# A nanobody against an Alteromonadales histidine kinase

Our target is an Alteromonadales histidine kinase, possibly just one domain of it: MQQENSLESDQILDLDILTQYTQAIGNDVLLISVNVFEQQYPQYVAELLAFQSAADHKEVAAQGHKMKGAAGAIGLHRLANWAQIIQHSEAESWNTTYPQAIELIEQYYQSDIDALKRFLQA

Our starting binder is this nanobody: QVQLQESGGGLVQAGGSLRLSCAASAATFSDYVLGWYRQAPGKERAAAAAAGASESGWAADSVKGRFTISRDNAKNTVYLQMNSLKPEDTAVYYCAAWSLADPLTFYWGQGTQVTVSS

Here is the predicted structure of the unmutated complex.
């Protein structure tokens, strides 16, 4: 029996990377980058859904790679983990897990961005 | 690799104005967040102002209303307009840049001295 806990992430934020940003540039400045990410990520989600609807698995995986990189770079831990599942179309369970990962990203990406903003503003 | 060069520092009387410039070598300047940091004698370097791709920017409370950041993406240049200068604004001012495309990589200029006499 294979247990896949990669879909269940209770950690919204990567505190290690965020601490490094805080020390290097400060939270107020980092918030500028978070706002840019917030403006871009909805289009990435819309494109991902379009590739899924077309059953274009190569582009789904490529979009997962792009979305994992963007979320990881700004410290959005579980968004990056869900996107990593989508990226790895070679995984045995991928056909079962990637639609679930897409659904989680669609459901939570805005609330996770909001949590990051609240964290940086506290 | 981004190289940053500040200019425009100098000696100015309290109440005066200066305009700092920072020229950047990046091919895709618009992808960067640009900032001005300052380090006063005996203090840690602190952010003064920053801006992303948009015209509007952020300024720290200590300089809000007096300092304005702006950028000219066609010239790969960011500016800091400093008005109503006070002796406590005396510091070395550094230009900084970073992008989410290269996370945790921060580029810094050499710094330009601003001295505000009372």
């Amino acid at each position: 029996m294979q247990q896949e806990n990669s879909l269940e992430s209770d950690q919204i934020l990567d505190l290690d990377i965020l601490t490094q940003y805080t020390q290097a540039i400060g939270n107020d400045v980092l918030l500028i980058s978070v706002n840019v990410f917030e403006q871009q990520y909805p289009q990435y989600v819309a494109e991902l859904l379009a590739f899924q609807s077309a059953a274009d698995h190569k582009e789904v995986a490529a979009q997962g790679h792009k979305m994992k990189g963007a979320a990881g770079a700004i410290g959005l831990h579980r968004l990056a983990n869900w996107a990593q599942i989508i990226q790895h179309s070679e995984a045995e369970s991928w056909n079962t897990t990637y639609p679930q990962a897409i659904e989680l990203i669609e459901q939570y990406y805005q609330s996770d961005i909001d949590a990051l903003k609240r964290f940086l503003q506290a | 690799q981004v190289q940053l060069q500040e200019s425009g520092g100098g000696l100015v009387q309290a109440g005066g104005s200066l305009r700092l410039s920072c020229a950047a070598s990046a091919a895709t300047f618009s992808d960067y967040v640009l900032g001005w940091y300052r380090q006063a004698p005996g203090k840690e370097r602190a952010a003064a102002a920053a801006a992303g791709a948009s015209e509007s920017g952020w300024a720290a409370d200590s300089v809000k209303g007096r300092f304005t950041i702006s950028r000219d993406n066609a010239k790969n240049t960011v500016y800091l307009q400093m008005n109503s200068l006070k002796p406590e604004d005396t510091a070395v001012y550094y230009c900084a840049a970073w992008s989410l495309a290269d996370p945790l990589t921060f580029y810094w200029g050499q710094g330009t001295q601003v001295t505000v006499s009372s």

The site is helical and largely nonpolar, including the target's Y21, I25, V29, I32 and A73. The binder meets it through CDR3, with help from CDR1, CDR2 and framework residue Y37. Numbering runs sequentially along each chain.

Every structure and binding effect here is computed, not measured. Each candidate is built from and compared with the reference, our best design so far. Changes are always to the binder.

## S56N

We begin in CDR2, where S56 has no steady target contact. S56N likely makes the nanobody a much looser binder than the reference. The candidate cannot be placed reliably on the target, and the contacts do not explain why.

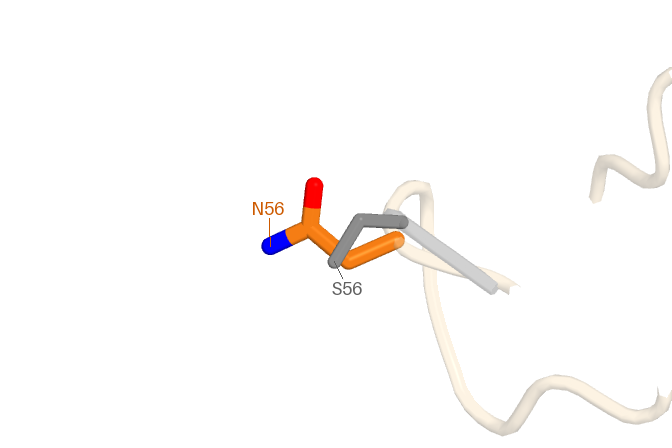
S56N overlaid on the reference, with the old side chain gray and the new orange; target residues, blue in these close-ups, are too distant to appear. Each close-up shows one of several predicted models, with close polar atoms joined by dashes; the description keeps to bonds found in a majority of the models.

## L100I

In CDR3, L100 rests against the target's S33, A73 and I74. Our predicted summary for L100I: a major setback. No dependable binding arrangement emerges. Isoleucine branches closer to the backbone than leucine, which may suit this spot poorly.

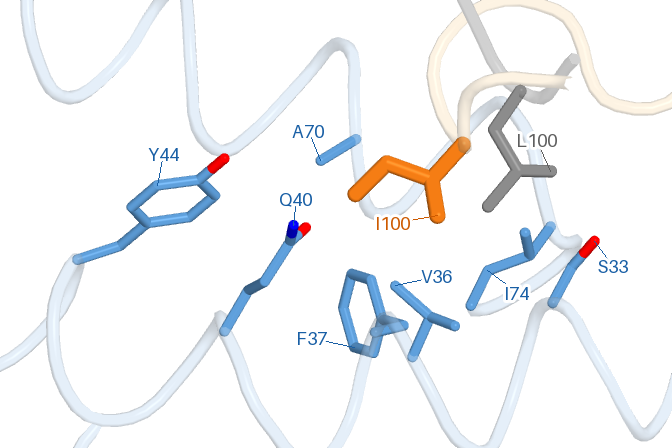
L100I beside target residues including S33, V36 and I74.

## G52A, W98H and L100V

Here L100 changes alongside G52, which grazes the target's I32, and W98, which spans its Y21, I25, V29, L30 and S33. With these changes, the target is expected to find the binder a looser partner.

A52 brushes I32 and V36, H98 keeps I25 and hydrogen-bonds to S33, and V100 moves to V36. The binder's Y37 loses its packing and backbone hydrogen bond with I25. A polar histidine may cover this greasy surface poorly, though we cannot separate the changes.

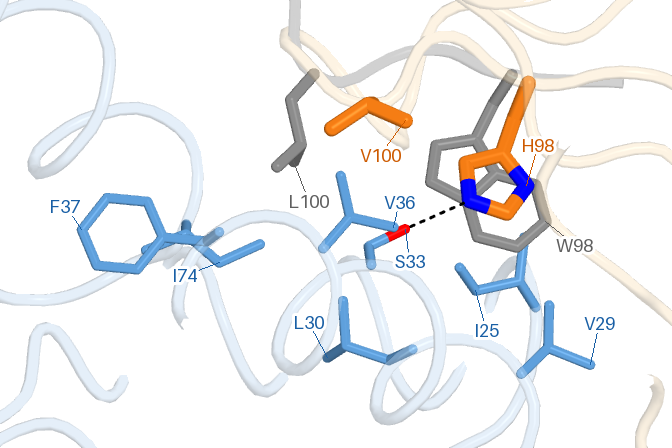
W98H and L100V near the target's I25, S33 and V36.

## V33Y, A50I and A51W

The binder's V33 sits against the target's I32, A50 meets V29, and A51 just reaches I32. Per the model, enlarging all three probably impairs recognition severely. The candidate has no trustworthy placement, perhaps because the added bulk crowds the helix or disturbs the nanobody's fold.

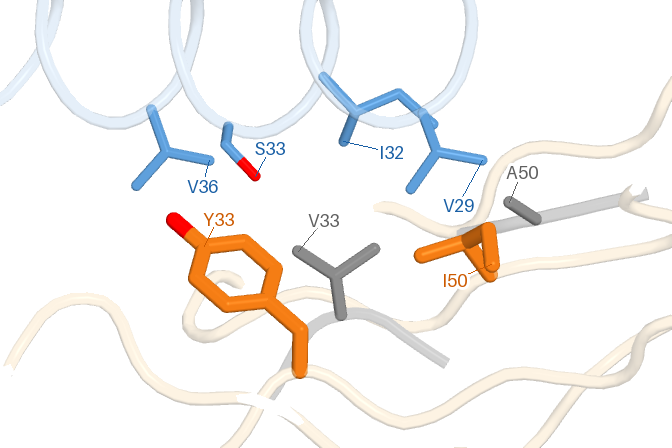
V33Y and A50I near the target's V29 and I32.

## W58F

In CDR2, W58 leans on the target's D28. W58F likely makes this a far looser binder. Its position on the target becomes uncertain, suggesting that tryptophan's broader ring supplies something phenylalanine cannot.

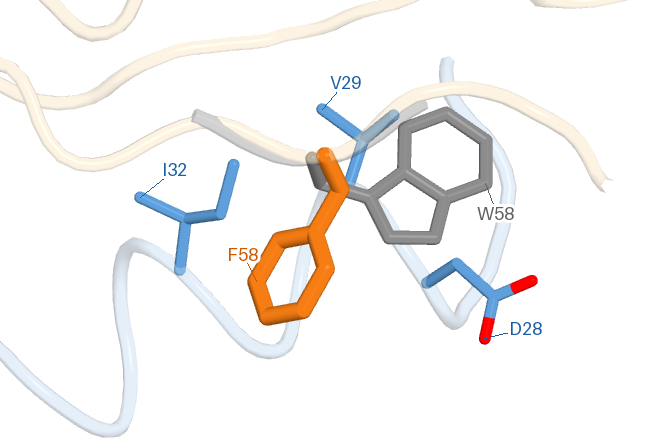
W58F overlaid on the reference, near the target's D28, V29 and I32.

## V33L, L100Q and F106P

Now V33, against the target's I32, and L100, against S33, A73 and I74, change together with F106, which covers Y21, A24 and I25. The computed summary: a large setback.

L33 keeps I32, Q100 shifts to V36, and P106 retains only I25, while the binder's P103 leaves A73. Losing an aromatic ring and adding a polar amide plausibly both cost nonpolar packing.

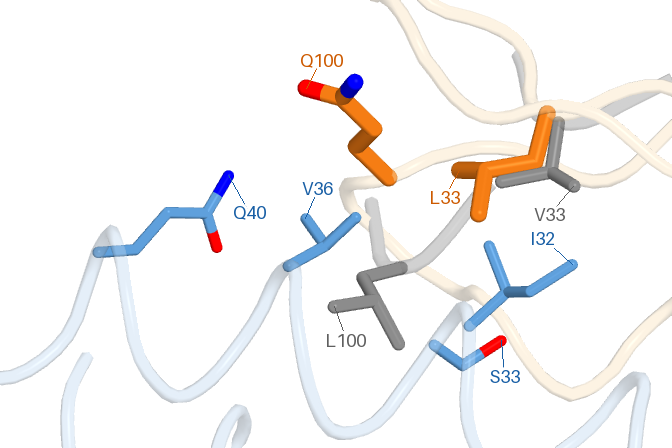
L100Q and V33L near the target's I32 and V36, with the reference overlaid on the candidate.

## V33M, W98F and L100I

This candidate pairs changes at V33 and L100 with one at W98, the ring reaching from the target's Y21 to S33. The target is predicted to find it a much looser partner.

M33 spreads across V29, I32 and S33, F98 holds I25 and V29, and I100 only skims leucine's former partners. Since L100I also fares badly alone, it is our leading suspect.

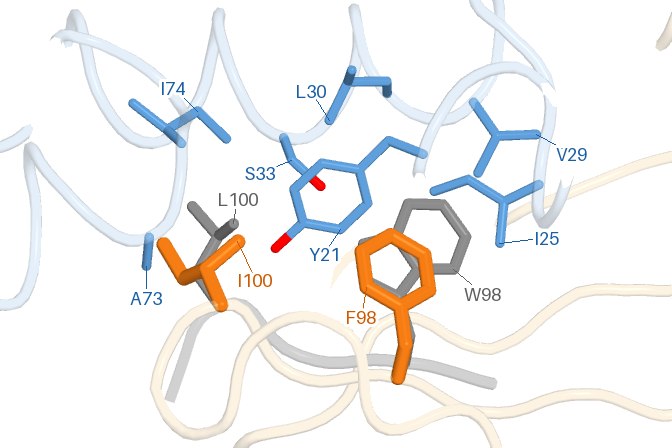
W98F and L100I near the target's I25, V29, A73 and I74.

## F106L

The binder's F106 lies over the target's Y21, A24 and I25. In the model, F106L probably weakens recognition sharply. We get no convincing complex. Leucine is still hydrophobic, so the ring's size and flatness may be what count.

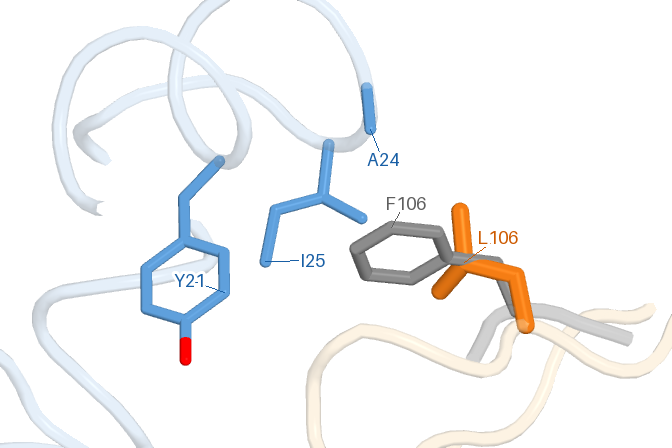
F106L beside the target's Y21, A24 and I25.

## A50I, P103L and L104S

A50 contacts the target's V29, P103 contacts A73, and L104 lies along I17, Q20 and Y21. Together, these changes likely leave a far looser binder, with no reliable placement. Crowding at 50, a less rigid loop without proline, or lost packing at 104 could each contribute.

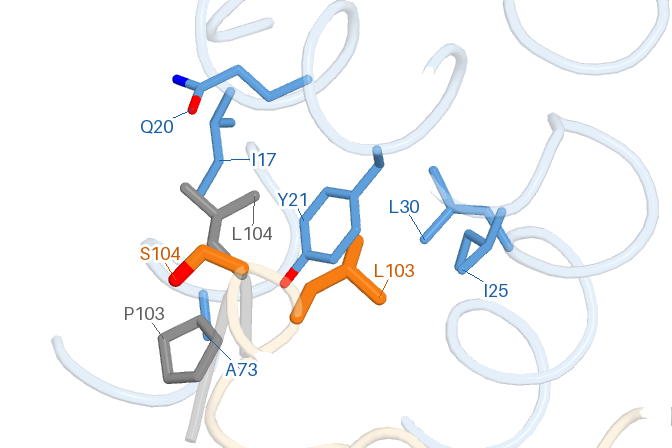
P103L and L104S overlaid on the reference, near the target's I17, Y21 and A73.

## G52Y

Back in CDR2, G52 has only a glancing contact with the target's I32. Our predicted summary for G52Y: an improvement, and it becomes the reference.

Y52 settles against the target's V36. Giving glycine a side chain may add nonpolar contact, restrain the loop, or both.

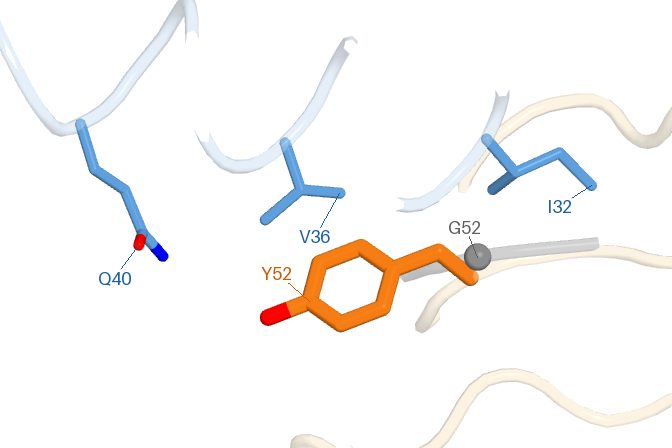
G52Y near the target's I32, V36 and Q40.

## S56N, L100V and F106I

S56 still has no steady partner, L100 meets the target's S33, A73 and I74, and F106 covers Y21, A24 and I25. With all three changed, the target should find a much looser partner, by this prediction.

N56 stays uninvolved, V100 moves to V36, and I106 loses Y21. The binder's W98 gains V29 but leaves Y21, L30 and S33. Smaller side chains may unsettle CDR3, though no single change is isolated.

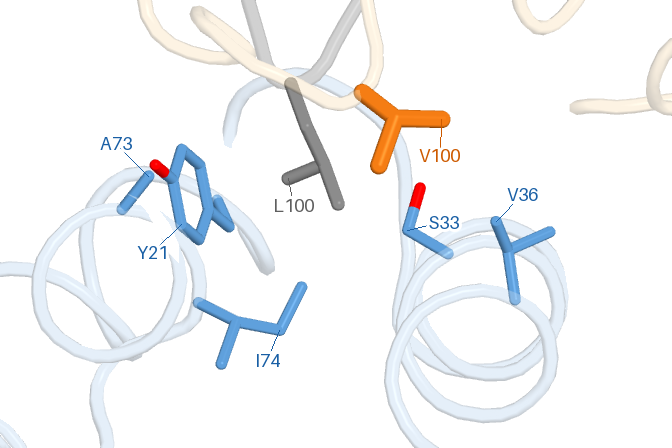
L100V near the target's S33, V36, A73 and I74.

## W98F, A101F and D102R

In this reference, W98 touches the target's Y21, I25, L30 and S33, while A101 and D102 have no lasting contacts. Per the model, changing them together probably enhances recognition, so we carry all three forward.

F98 sits on I25 and V29. F101 lightly brushes Q40, Y44, G69, A70 and A73, and R102 grazes Y21 and A73. The binder's L100 trades A73 and I74 for V36, W58 adds V29, and L104 gains a backbone hydrogen bond to Y21. The loop may seat better overall, but credit belongs to the set.

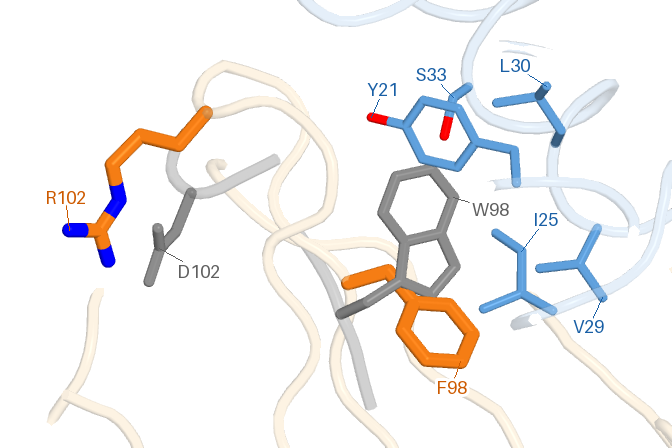
W98F and D102R near the target's Y21, I25 and V29.

## S56N

We revisit S56, still without a steady target contact. S56N likely makes the binder neither tighter nor looser, and the reference keeps serine. N56 finds no partner either. Compared with the starting design, this suggests the change's effect depends on the surrounding sequence.

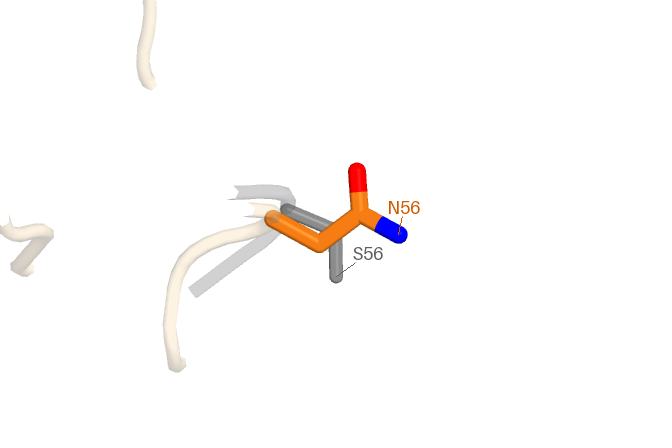
S56N, with no target residue near enough to draw.

## V33I, Y52R and F98L

The binder's V33 now meets the target's I32 and S33, Y52 meets V36, and F98 meets I25 and V29. The computed summary for these changes: a major setback.

I33 keeps its partners, R52 lies across I32 and V36, and L98 loses V29. The binder's P103 leaves A73, and L104 leaves I17 and Q20. Losing the ring at 98 may loosen CDR3, although the other changes could contribute.

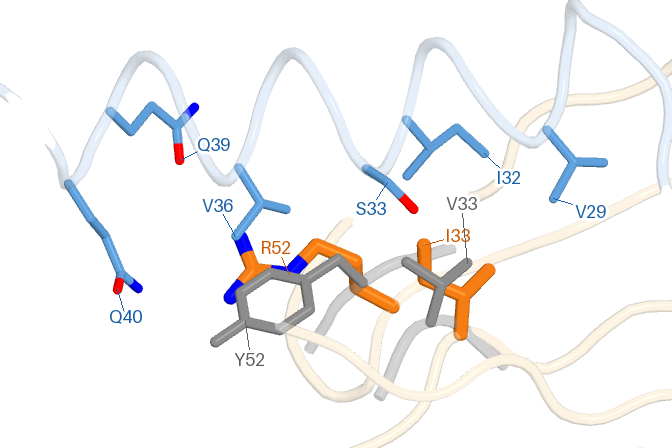
V33I and Y52R near the target's I32, S33 and V36.

## G57T

In CDR2, G57 makes no steady target contact. With G57T, the target is expected to find a far looser partner. T57 makes none either, so contacts offer no explanation. Perhaps glycine permits a backbone shape that supports neighboring W58.

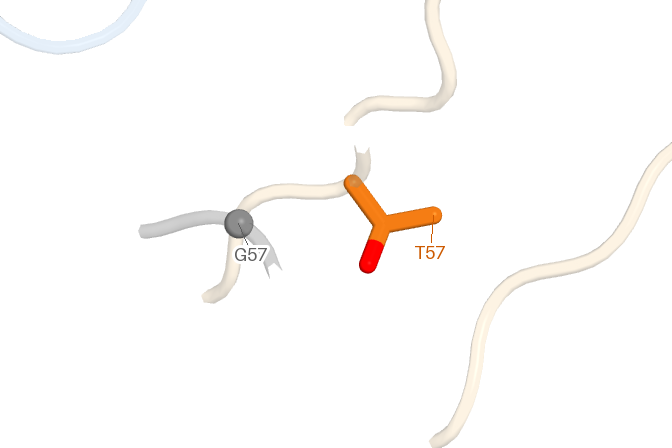
G57T, with no target residue in drawing range.

## Y52A

The binder's Y52 rests on the target's V36. Per the model, Y52A probably leaves recognition intact, and the reference keeps tyrosine. A52 only brushes I32 and V36. The ring therefore seems dispensable in this background, and the earlier gain may owe something to simply replacing glycine.

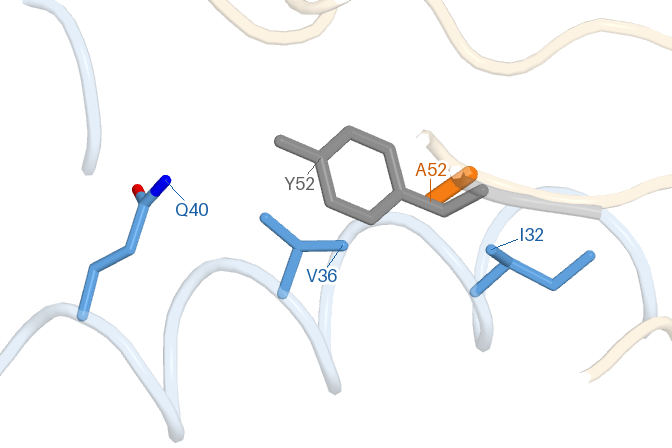
Y52A near the target's I32, V36 and Q40.

## The resulting design and what the target wants

Our best design carries G52Y, W98F, A101F and D102R. It is predicted to bind far better than the start, with a confidently modelled interface: QVQLQESGGGLVQAGGSLRLSCAASAATFSDYVLGWYRQAPGKERAAAAAAYASESGWAADSVKGRFTISRDNAKNTVYLQMNSLKPEDTAVYYCAAFSLFRPLTFYWGQGTQVTVSS

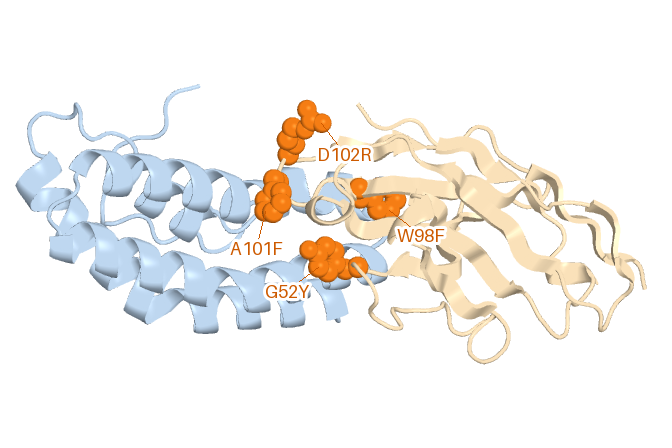
The final complex, target pale blue and binder pale orange, with changed side chains as orange spheres.

The predictions favor closely fitted hydrophobic side chains in CDR3: an aromatic at 98 over the target's I25 and V29, leucine at 100 against S33 and V36, and phenylalanine at 106 over Y21, A24 and I25. The binder's P103, L104 and Y37 complete that surface, though none is tested alone. F101 and R102 are supported only in combination with F98.

Elsewhere in the binder, they favor tryptophan at 58 against the target's D28 and V29, and glycine at 57. Position 52 accepts tyrosine or alanine in the final background. Small residues at 33 and 50 look prudent, though larger ones appear only in combinations.

Above all, the predictions argue against assuming that similar side chains are interchangeable, as L100I, W58F and F106L show, or that a position without target contacts is free to change.